The target is an RNA-binding protein from Methanosarcina.

Target sequence: MPIETYLIKVAETATALQVQGILKAVLGSGGRIEMVAGRTIIASLDSSSAEIVRKTQGVALAGGINFRGRKVPKIVKKVSDEKQAGS

Starting nanobody, numbered sequentially rather than by an antibody scheme: DVQLVESGGGLVQAGGSLRLSCAASGFTTNRRVMYWGRQAPGKGREWVSGIFLDQGETYYASSVKGRFTISRDNAKNTLYLQMNNLKPEDTALYYCATIAIYSGPGVTILEYWGQGTQVTVSS

Predicted starting complex, target first:
């Protein structure tokens, strides 16, 4: 039951209560909330939990993501470091 | 301005207890999830326990369930974490965080972090 990173986009029309519901679905499934910003939630979930979250009201999409090697702004190959998490 | 200030960390022997506090100020919405996270040396951040401020629902990571209790004092806007039966693997910087949800022309989610308080559990 592998834990993977998921990107969850909250619909622009979602209410604040629906956003709380999404967060409760993540936490209630045993998941972790890795980052939030704007209408994006990054979470660690197994695939069955991700399906539950995907079906939660207010979710526009929820998909597994791999940040490595794609022109993702936060990944910089020359710095050997993700070790700077939090500091 | 938003502030989260943690206190209550320290050195304790395995099997012991500590109570952490997080004083929160400056928030303009009650639609918040307050939680404790921790970061051990050489590890990523780990979510520990959270509470939804509207109805008081609580959540725990499996590694601390039954040993840690999250609670709050709404009058003082303070979050607590009672940690019992501490183990060396609980050693970490513990930080308080808040996810605040703002309504508007579209919903916006912001996250705020404290600086943390160190907990060290000796064997």

All structures and changes in binding described here were predicted by computation, not measured in the lab.

## Trial 1: D54S and I109L

The nanobody's D54, in CDR2, hydrogen-bonded to target Q20, while I109 in CDR3 nestled among target V19, V36, G38 and I41. Swapping them for serine and leucine was predicted to destabilize the complex, so the starting design remained the parent, the best design so far. S54 kept the hydrogen bond. L109 retained a backbone bond to G38 but stopped packing against it, perhaps because leucine branches differently.

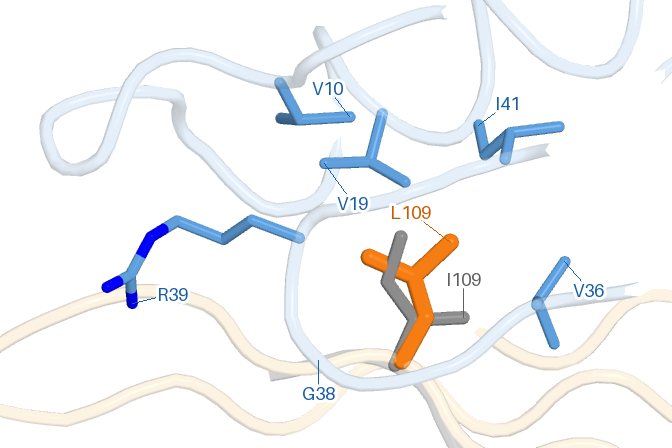
I109L, with the old side chain in gray, the new one in orange, and target residues including V19, V36, G38 and I41 in blue. Throughout, dashed lines are the polar contacts of just the one model drawn; only those that persist from model to model count as bonds in the text.

## Trial 2: I99Q

In CDR3, I99 rested against the target's strand residues I33 and V36. Glutamine here was predicted to be strongly deleterious. No reliable binding pose emerged, plausibly because a polar amide is costly to bury against hydrophobic side chains.

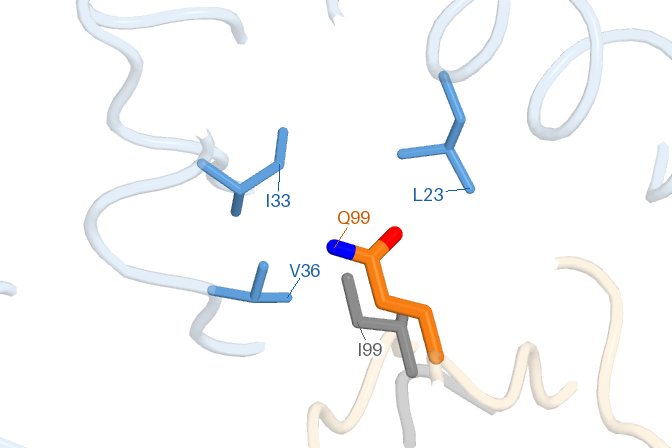
I99Q beside target L23, I33 and V36.

## Trial 3: R31K and E111R

R31 in CDR1 touched target A16, and E111 in CDR3 lay against target V36. Together, the swaps were predicted to stabilize the complex, and this design became the parent.

K31 still touched A16. R111 formed a salt bridge with target E82 and hydrogen bonds to the backbone of target I33 and E34, while its own backbone paired with target D81 and K83. Elsewhere, binder Q55 gained a hydrogen bond to target K24, and binder V107 lost one to target R39. A positive charge near E82 is an appealing explanation, though neither swap was tested alone.

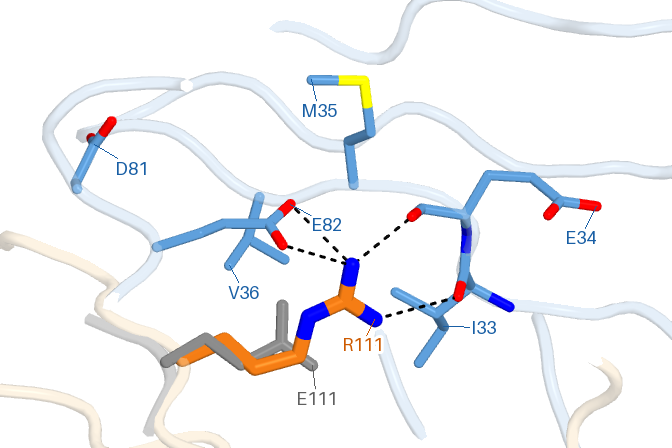
E111R near target I33, E34, V36 and E82, with the old binder laid onto the new pose.

## Trial 4: D54N and R111L

These swaps removed two charges: binder D54, which bonded to target Q20, and binder R111, which paired with target E82. The combination was predicted to destabilize the complex severely. It gave no dependable pose, leaving each swap's share unclear, although leucine cannot form a salt bridge.

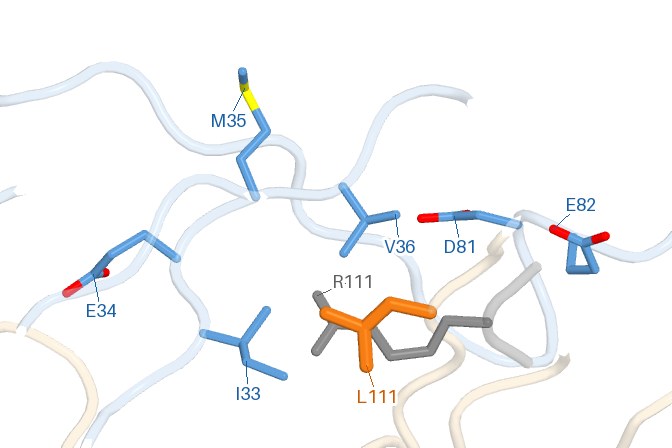
R111L with target I33, E34, V36 and E82.

## Trial 5: D54N

This time only binder D54, the partner of target Q20, became asparagine. Even alone, the swap was predicted to be strongly deleterious. N54 made no consistent target contact, and binder W47, E57 and Y59 each lost some packing, although binder L53 reached Q20. Since the two side chains are similar in size, aspartate's charge or hydrogen-bond acceptance probably mattered.

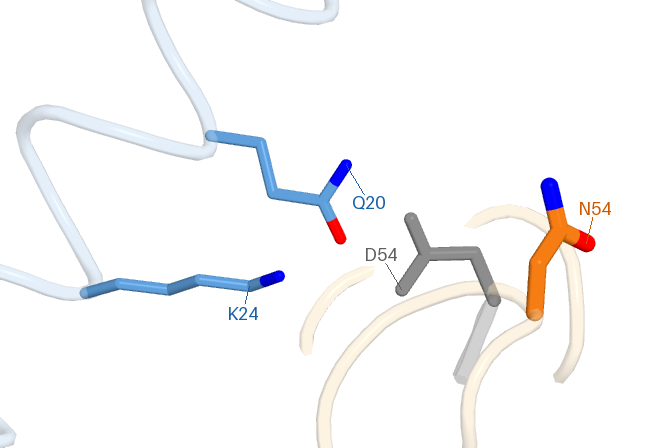
D54N alongside target Q20 and K24.

## Trial 6: V33L and E57D

V33 in CDR1 only grazed target L23, while E57 in CDR2 formed a salt bridge with target K24. Lengthening the first and shortening the second was predicted to be beneficial, and both swaps entered the parent. L33 now reached target L27, and D57 preserved the salt bridge. Fuller hydrophobic packing against the target helix may have helped, as may the shorter, less flexible acid.

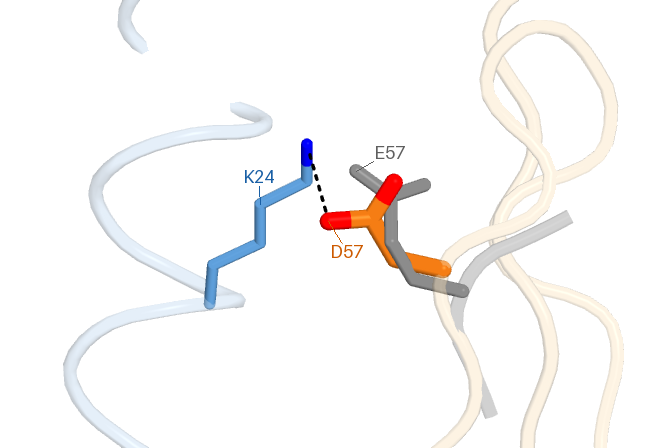
E57D next to target K24.

## Trial 7: Y59P

Y59 in CDR2 lay across K24, L27 and G28 of the target helix. Proline in its place was predicted to destabilize the complex greatly. The nanobody could not be placed with confidence, possibly because proline both removes the aromatic ring and constrains the backbone.

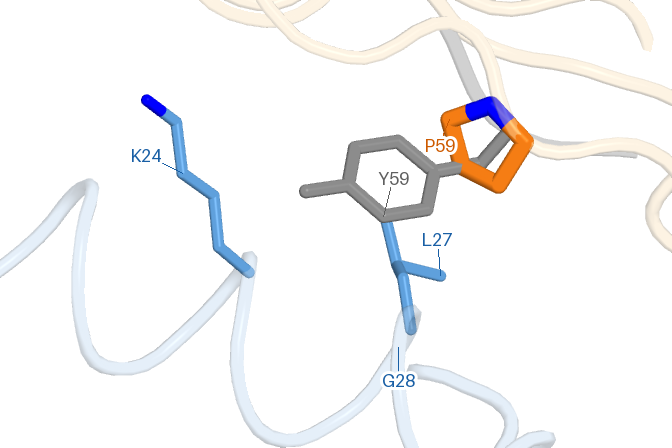
Y59P laid onto the parent's pose, with target K24, L27 and G28.

## Trial 8: Y59W and I99V

Binder Y59, covering target K24, L27 and G28, grew to tryptophan, while binder I99, against target I33 and V36, shrank to valine. The predicted effect was strongly deleterious. W59 lost L27, and V99 touched target L23 instead of the strand. Binder F52 and I109 also lost some packing, suggesting that shape mattered as well as hydrophobicity.

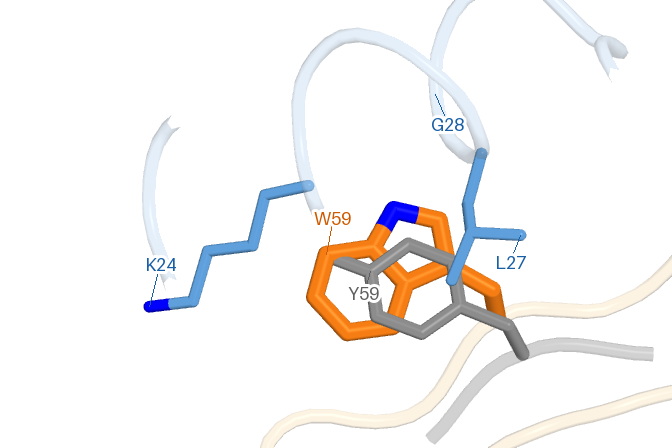
Y59W against target K24, L27 and G28.

## Trial 9: I99M and T108Q

Both swaps fell in CDR3, where I99 contacted target I33 and V36 and T108 just brushed target G38. They were predicted to destabilize the complex substantially. M99 kept its partners and added target L23, while Q108 remained peripheral. Other contacts appeared, but binder D57 and I109 lost packing with target K24 and G38, respectively. These mixed changes do not readily explain so large a loss.

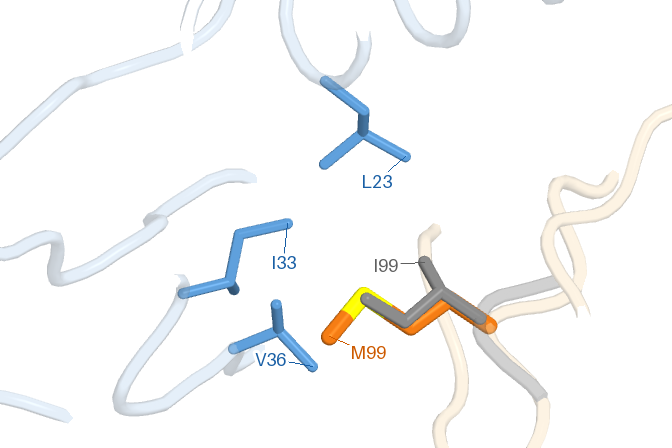
I99M among target L23, I33 and V36.

## Trial 10: P105G

P105 in CDR3 had no lasting contact with the target. Replacing it with glycine was predicted to be neutral, and the parent was kept. G105 made no lasting contact either, so proline's rigidity seemed dispensable here.

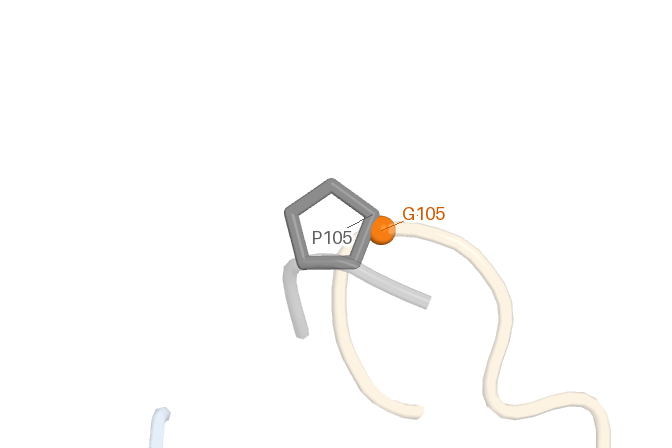
P105G, with no target residue close enough to draw.

## Trial 11: L53I

L53 sat in CDR2 between the contact residues F52 and D54, without consistently touching the target itself. Isoleucine was predicted to stabilize the complex and was carried forward. I53 also stayed off the target, but binder Q55 gained a hydrogen bond to target Q20. Branching closer to the backbone may have helped position the loop.

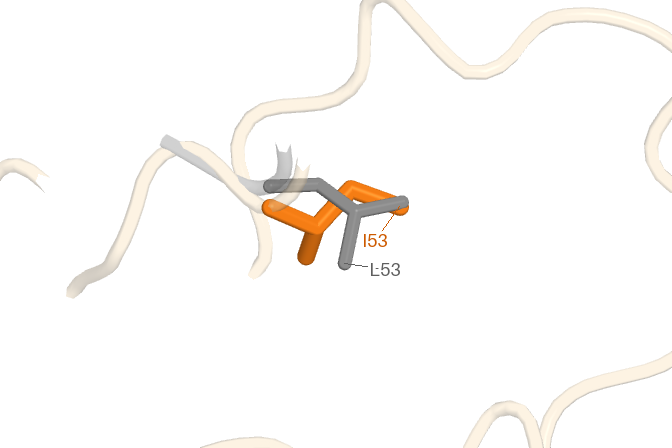
L53I, with no target residue near enough to appear.

## Trial 12: F52L and Y59H

Two CDR2 aromatics covered the target helix, F52 on Q20, L23, K24 and L27, and Y59 on K24, L27 and G28. Changing both was predicted to be highly deleterious. L52 retained only K24 and L27, while H59 engaged only L27, through packing and a hydrogen bond to its backbone. Despite some new packing elsewhere, binder K31 and D54 lost their contacts. The smaller side chains probably covered the helix too sparsely.

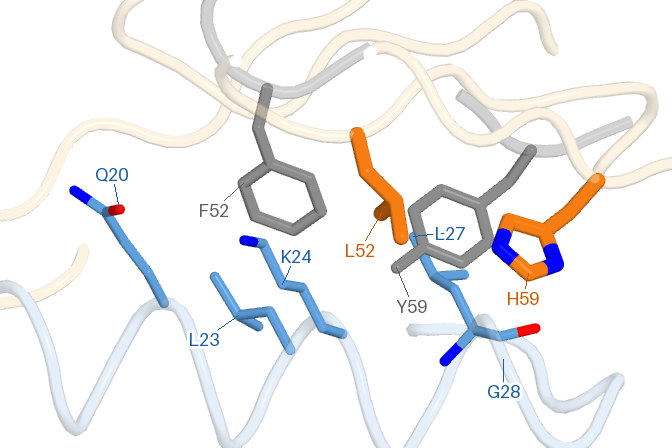
F52L and Y59H with target Q20, L23, K24, L27 and G28.

## Trial 13: Y59M and I101N

Binder Y59 lay on K24, L27 and G28 at one end of the target helix, and I101 in CDR3 met A16, V19 and Q20 toward the other. The swaps were predicted to destabilize the complex sharply. No trustworthy pose remained, and either the lost ring or a polar group beside V19 could have been responsible.

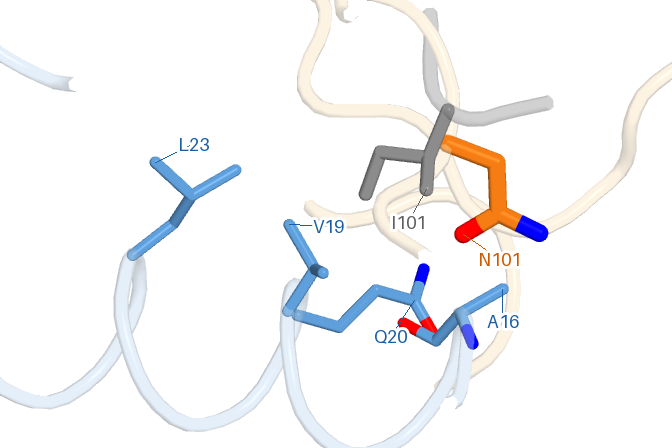
I101N laid onto the parent's pose, near target A16, V19, Q20 and L23.

## Trial 14: Y59A

Alanine removed the ring that binder Y59 placed over target K24, L27 and G28. This was predicted to be deleterious, though less drastically than proline had been. A59 had no regular target contact, and binder K31, L33 and W47 each lost a partner, with L33 moving to target L23. The ring thus seemed to support neighboring contacts as well as its own.

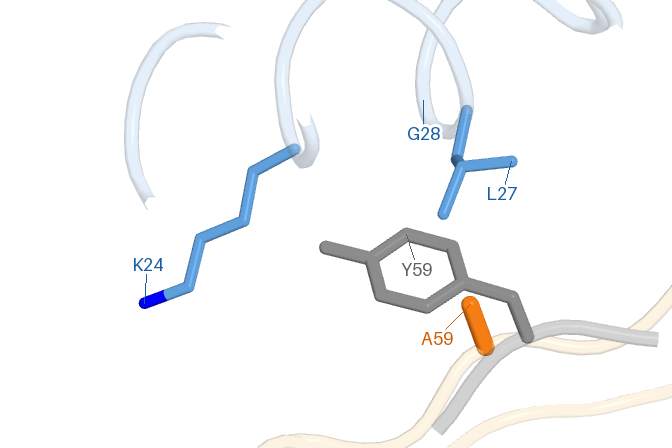
Y59A opposite target K24, L27 and G28.

## Trial 15: K31D and R111T

Binder K31 touched target A16 and Q20, while binder R111 bonded to target E82 and the backbone of I33 and E34. Replacing both positive residues was predicted to destabilize the complex. The pose shifted, with D31 hydrogen-bonding to Q20 as binder Q55 let go of it. T111 bonded only to the backbone of target V36, which may not have made up for the missing salt bridge.

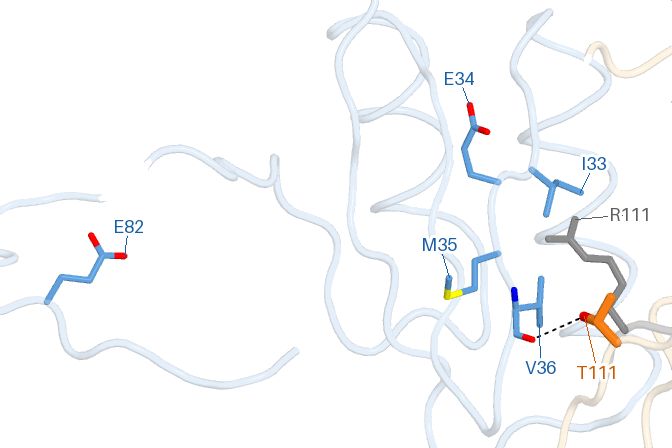
R111T beside target I33, E34, V36 and E82.

## Trial 16: I101P and G106Y

Within CDR3, I101 pressed against target A16, V19 and Q20, and G106 skimmed target E12 and R39. Proline and tyrosine at these positions were predicted to be strongly deleterious. P101 lost Q20, and Y106 settled against E12. Among other gains and losses, binder V107 left V19. Adding a proline and removing a glycine both restrict the backbone, so either could have distorted the loop.

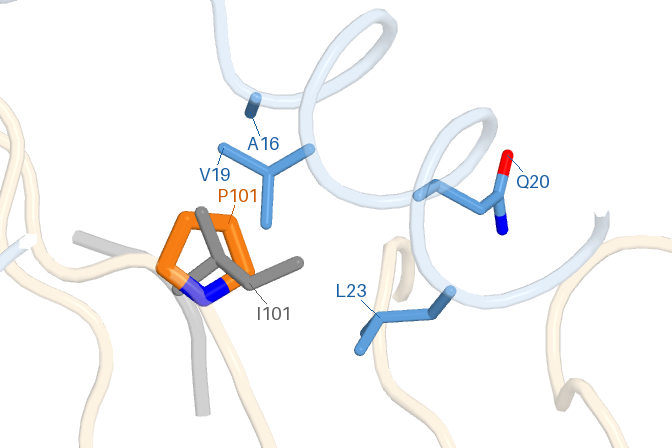
I101P with target A16, V19, Q20 and L23.

## Trial 17: D54I

Binder D54, hydrogen-bonded to target Q20, was swapped for hydrophobic isoleucine. A large destabilization of the complex was predicted. I54 made no stable target contact, and target K24 lost its hydrogen bond with binder Q55 and its packing with binder D57. As with asparagine, losing the link to Q20 appeared to loosen the surrounding CDR2 contacts.

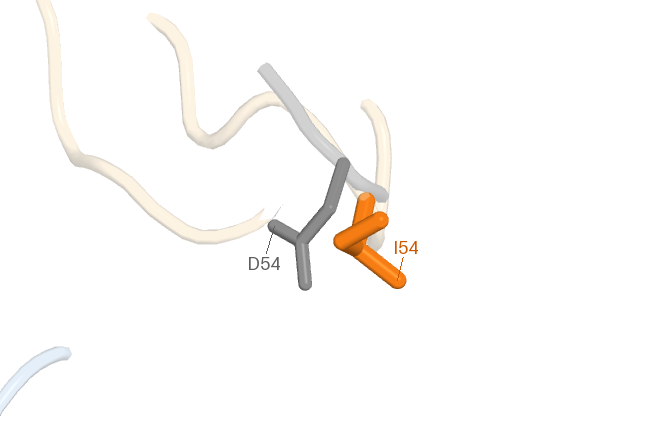
D54I, with the old binder laid onto the new pose and no target residue close enough to draw.

## Trial 18: L110S and R111T

In CDR3, L110 only grazed target V36, while R111 held target E82 and the backbone of I33 and E34. The pair of swaps was predicted to be deleterious. S110 had no consistent contact, T111 again bonded to the V36 backbone, and binder I109 lost target I41. Both designs with threonine fell short, suggesting that arginine's reach and charge mattered, though that swap was never isolated.

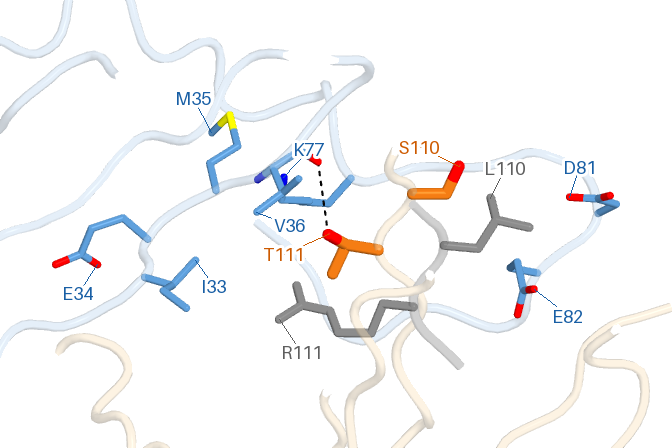
L110S and R111T near target I33, E34, V36, D81 and E82.

## Trial 19: L33K and I109V

Binder L33 leaned on target L27, and binder I109 fitted among target V19, V36, G38 and I41. Lysine and valine were together predicted to destabilize the complex severely. No reliable pose was found. A charge beside L27 and a smaller side chain in the hydrophobic patch are both plausible causes.

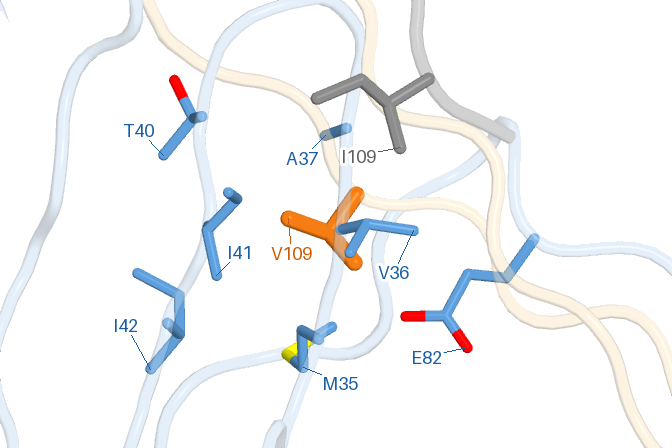
I109V laid onto the parent's pose, with target residues including M35, V36, A37 and I41.

## What this target wants

The best design was the parent from trial 11, carrying R31K, V33L, L53I, E57D and E111R. It had a confidently modelled interface and was predicted to form a far more stable complex than the starting nanobody.

Final sequence: DVQLVESGGGLVQAGGSLRLSCAASGFTTNKRLMYWGRQAPGKGREWVSGIFIDQGDTYYASSVKGRFTISRDNAKNTLYLQMNNLKPEDTALYYCATIAIYSGPGVTILRYWGQGTQVTVSS

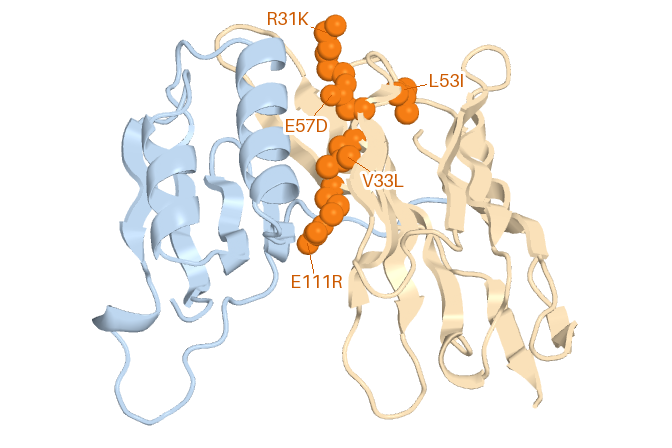
The final complex, with the target in pale blue, the binder in pale orange and the side chains that differ from the start as orange spheres.

Along the target helix, the predictions favored broad hydrophobic coverage from binder F52 and Y59, with L33 and W47 also meeting target L27. Beside these, they favored polar partners for target Q20 and K24: aspartate at binder position 54, accompanied by Q55 and an acid at 57. Isoleucine was preferred to leucine at 53, apparently for an indirect reason.

In CDR3, the favored designs kept isoleucines at 99, 101 and 109 against the hydrophobic surface of target V19, I33, V36 and I41. They also had a long, positive arginine at 111, linking the target's strand backbone to E82. The evidence at binder positions 33, 52, 57, 101, 109 and 111 came only from paired swaps, so those preferences are less certain.

The predictions argued most directly against asparagine or isoleucine at 54, removing the ring at 59, and polar glutamine at 99. More tentatively, they discouraged reshaping the CDR3 isoleucines, even conservatively, or giving up the arginine at 111.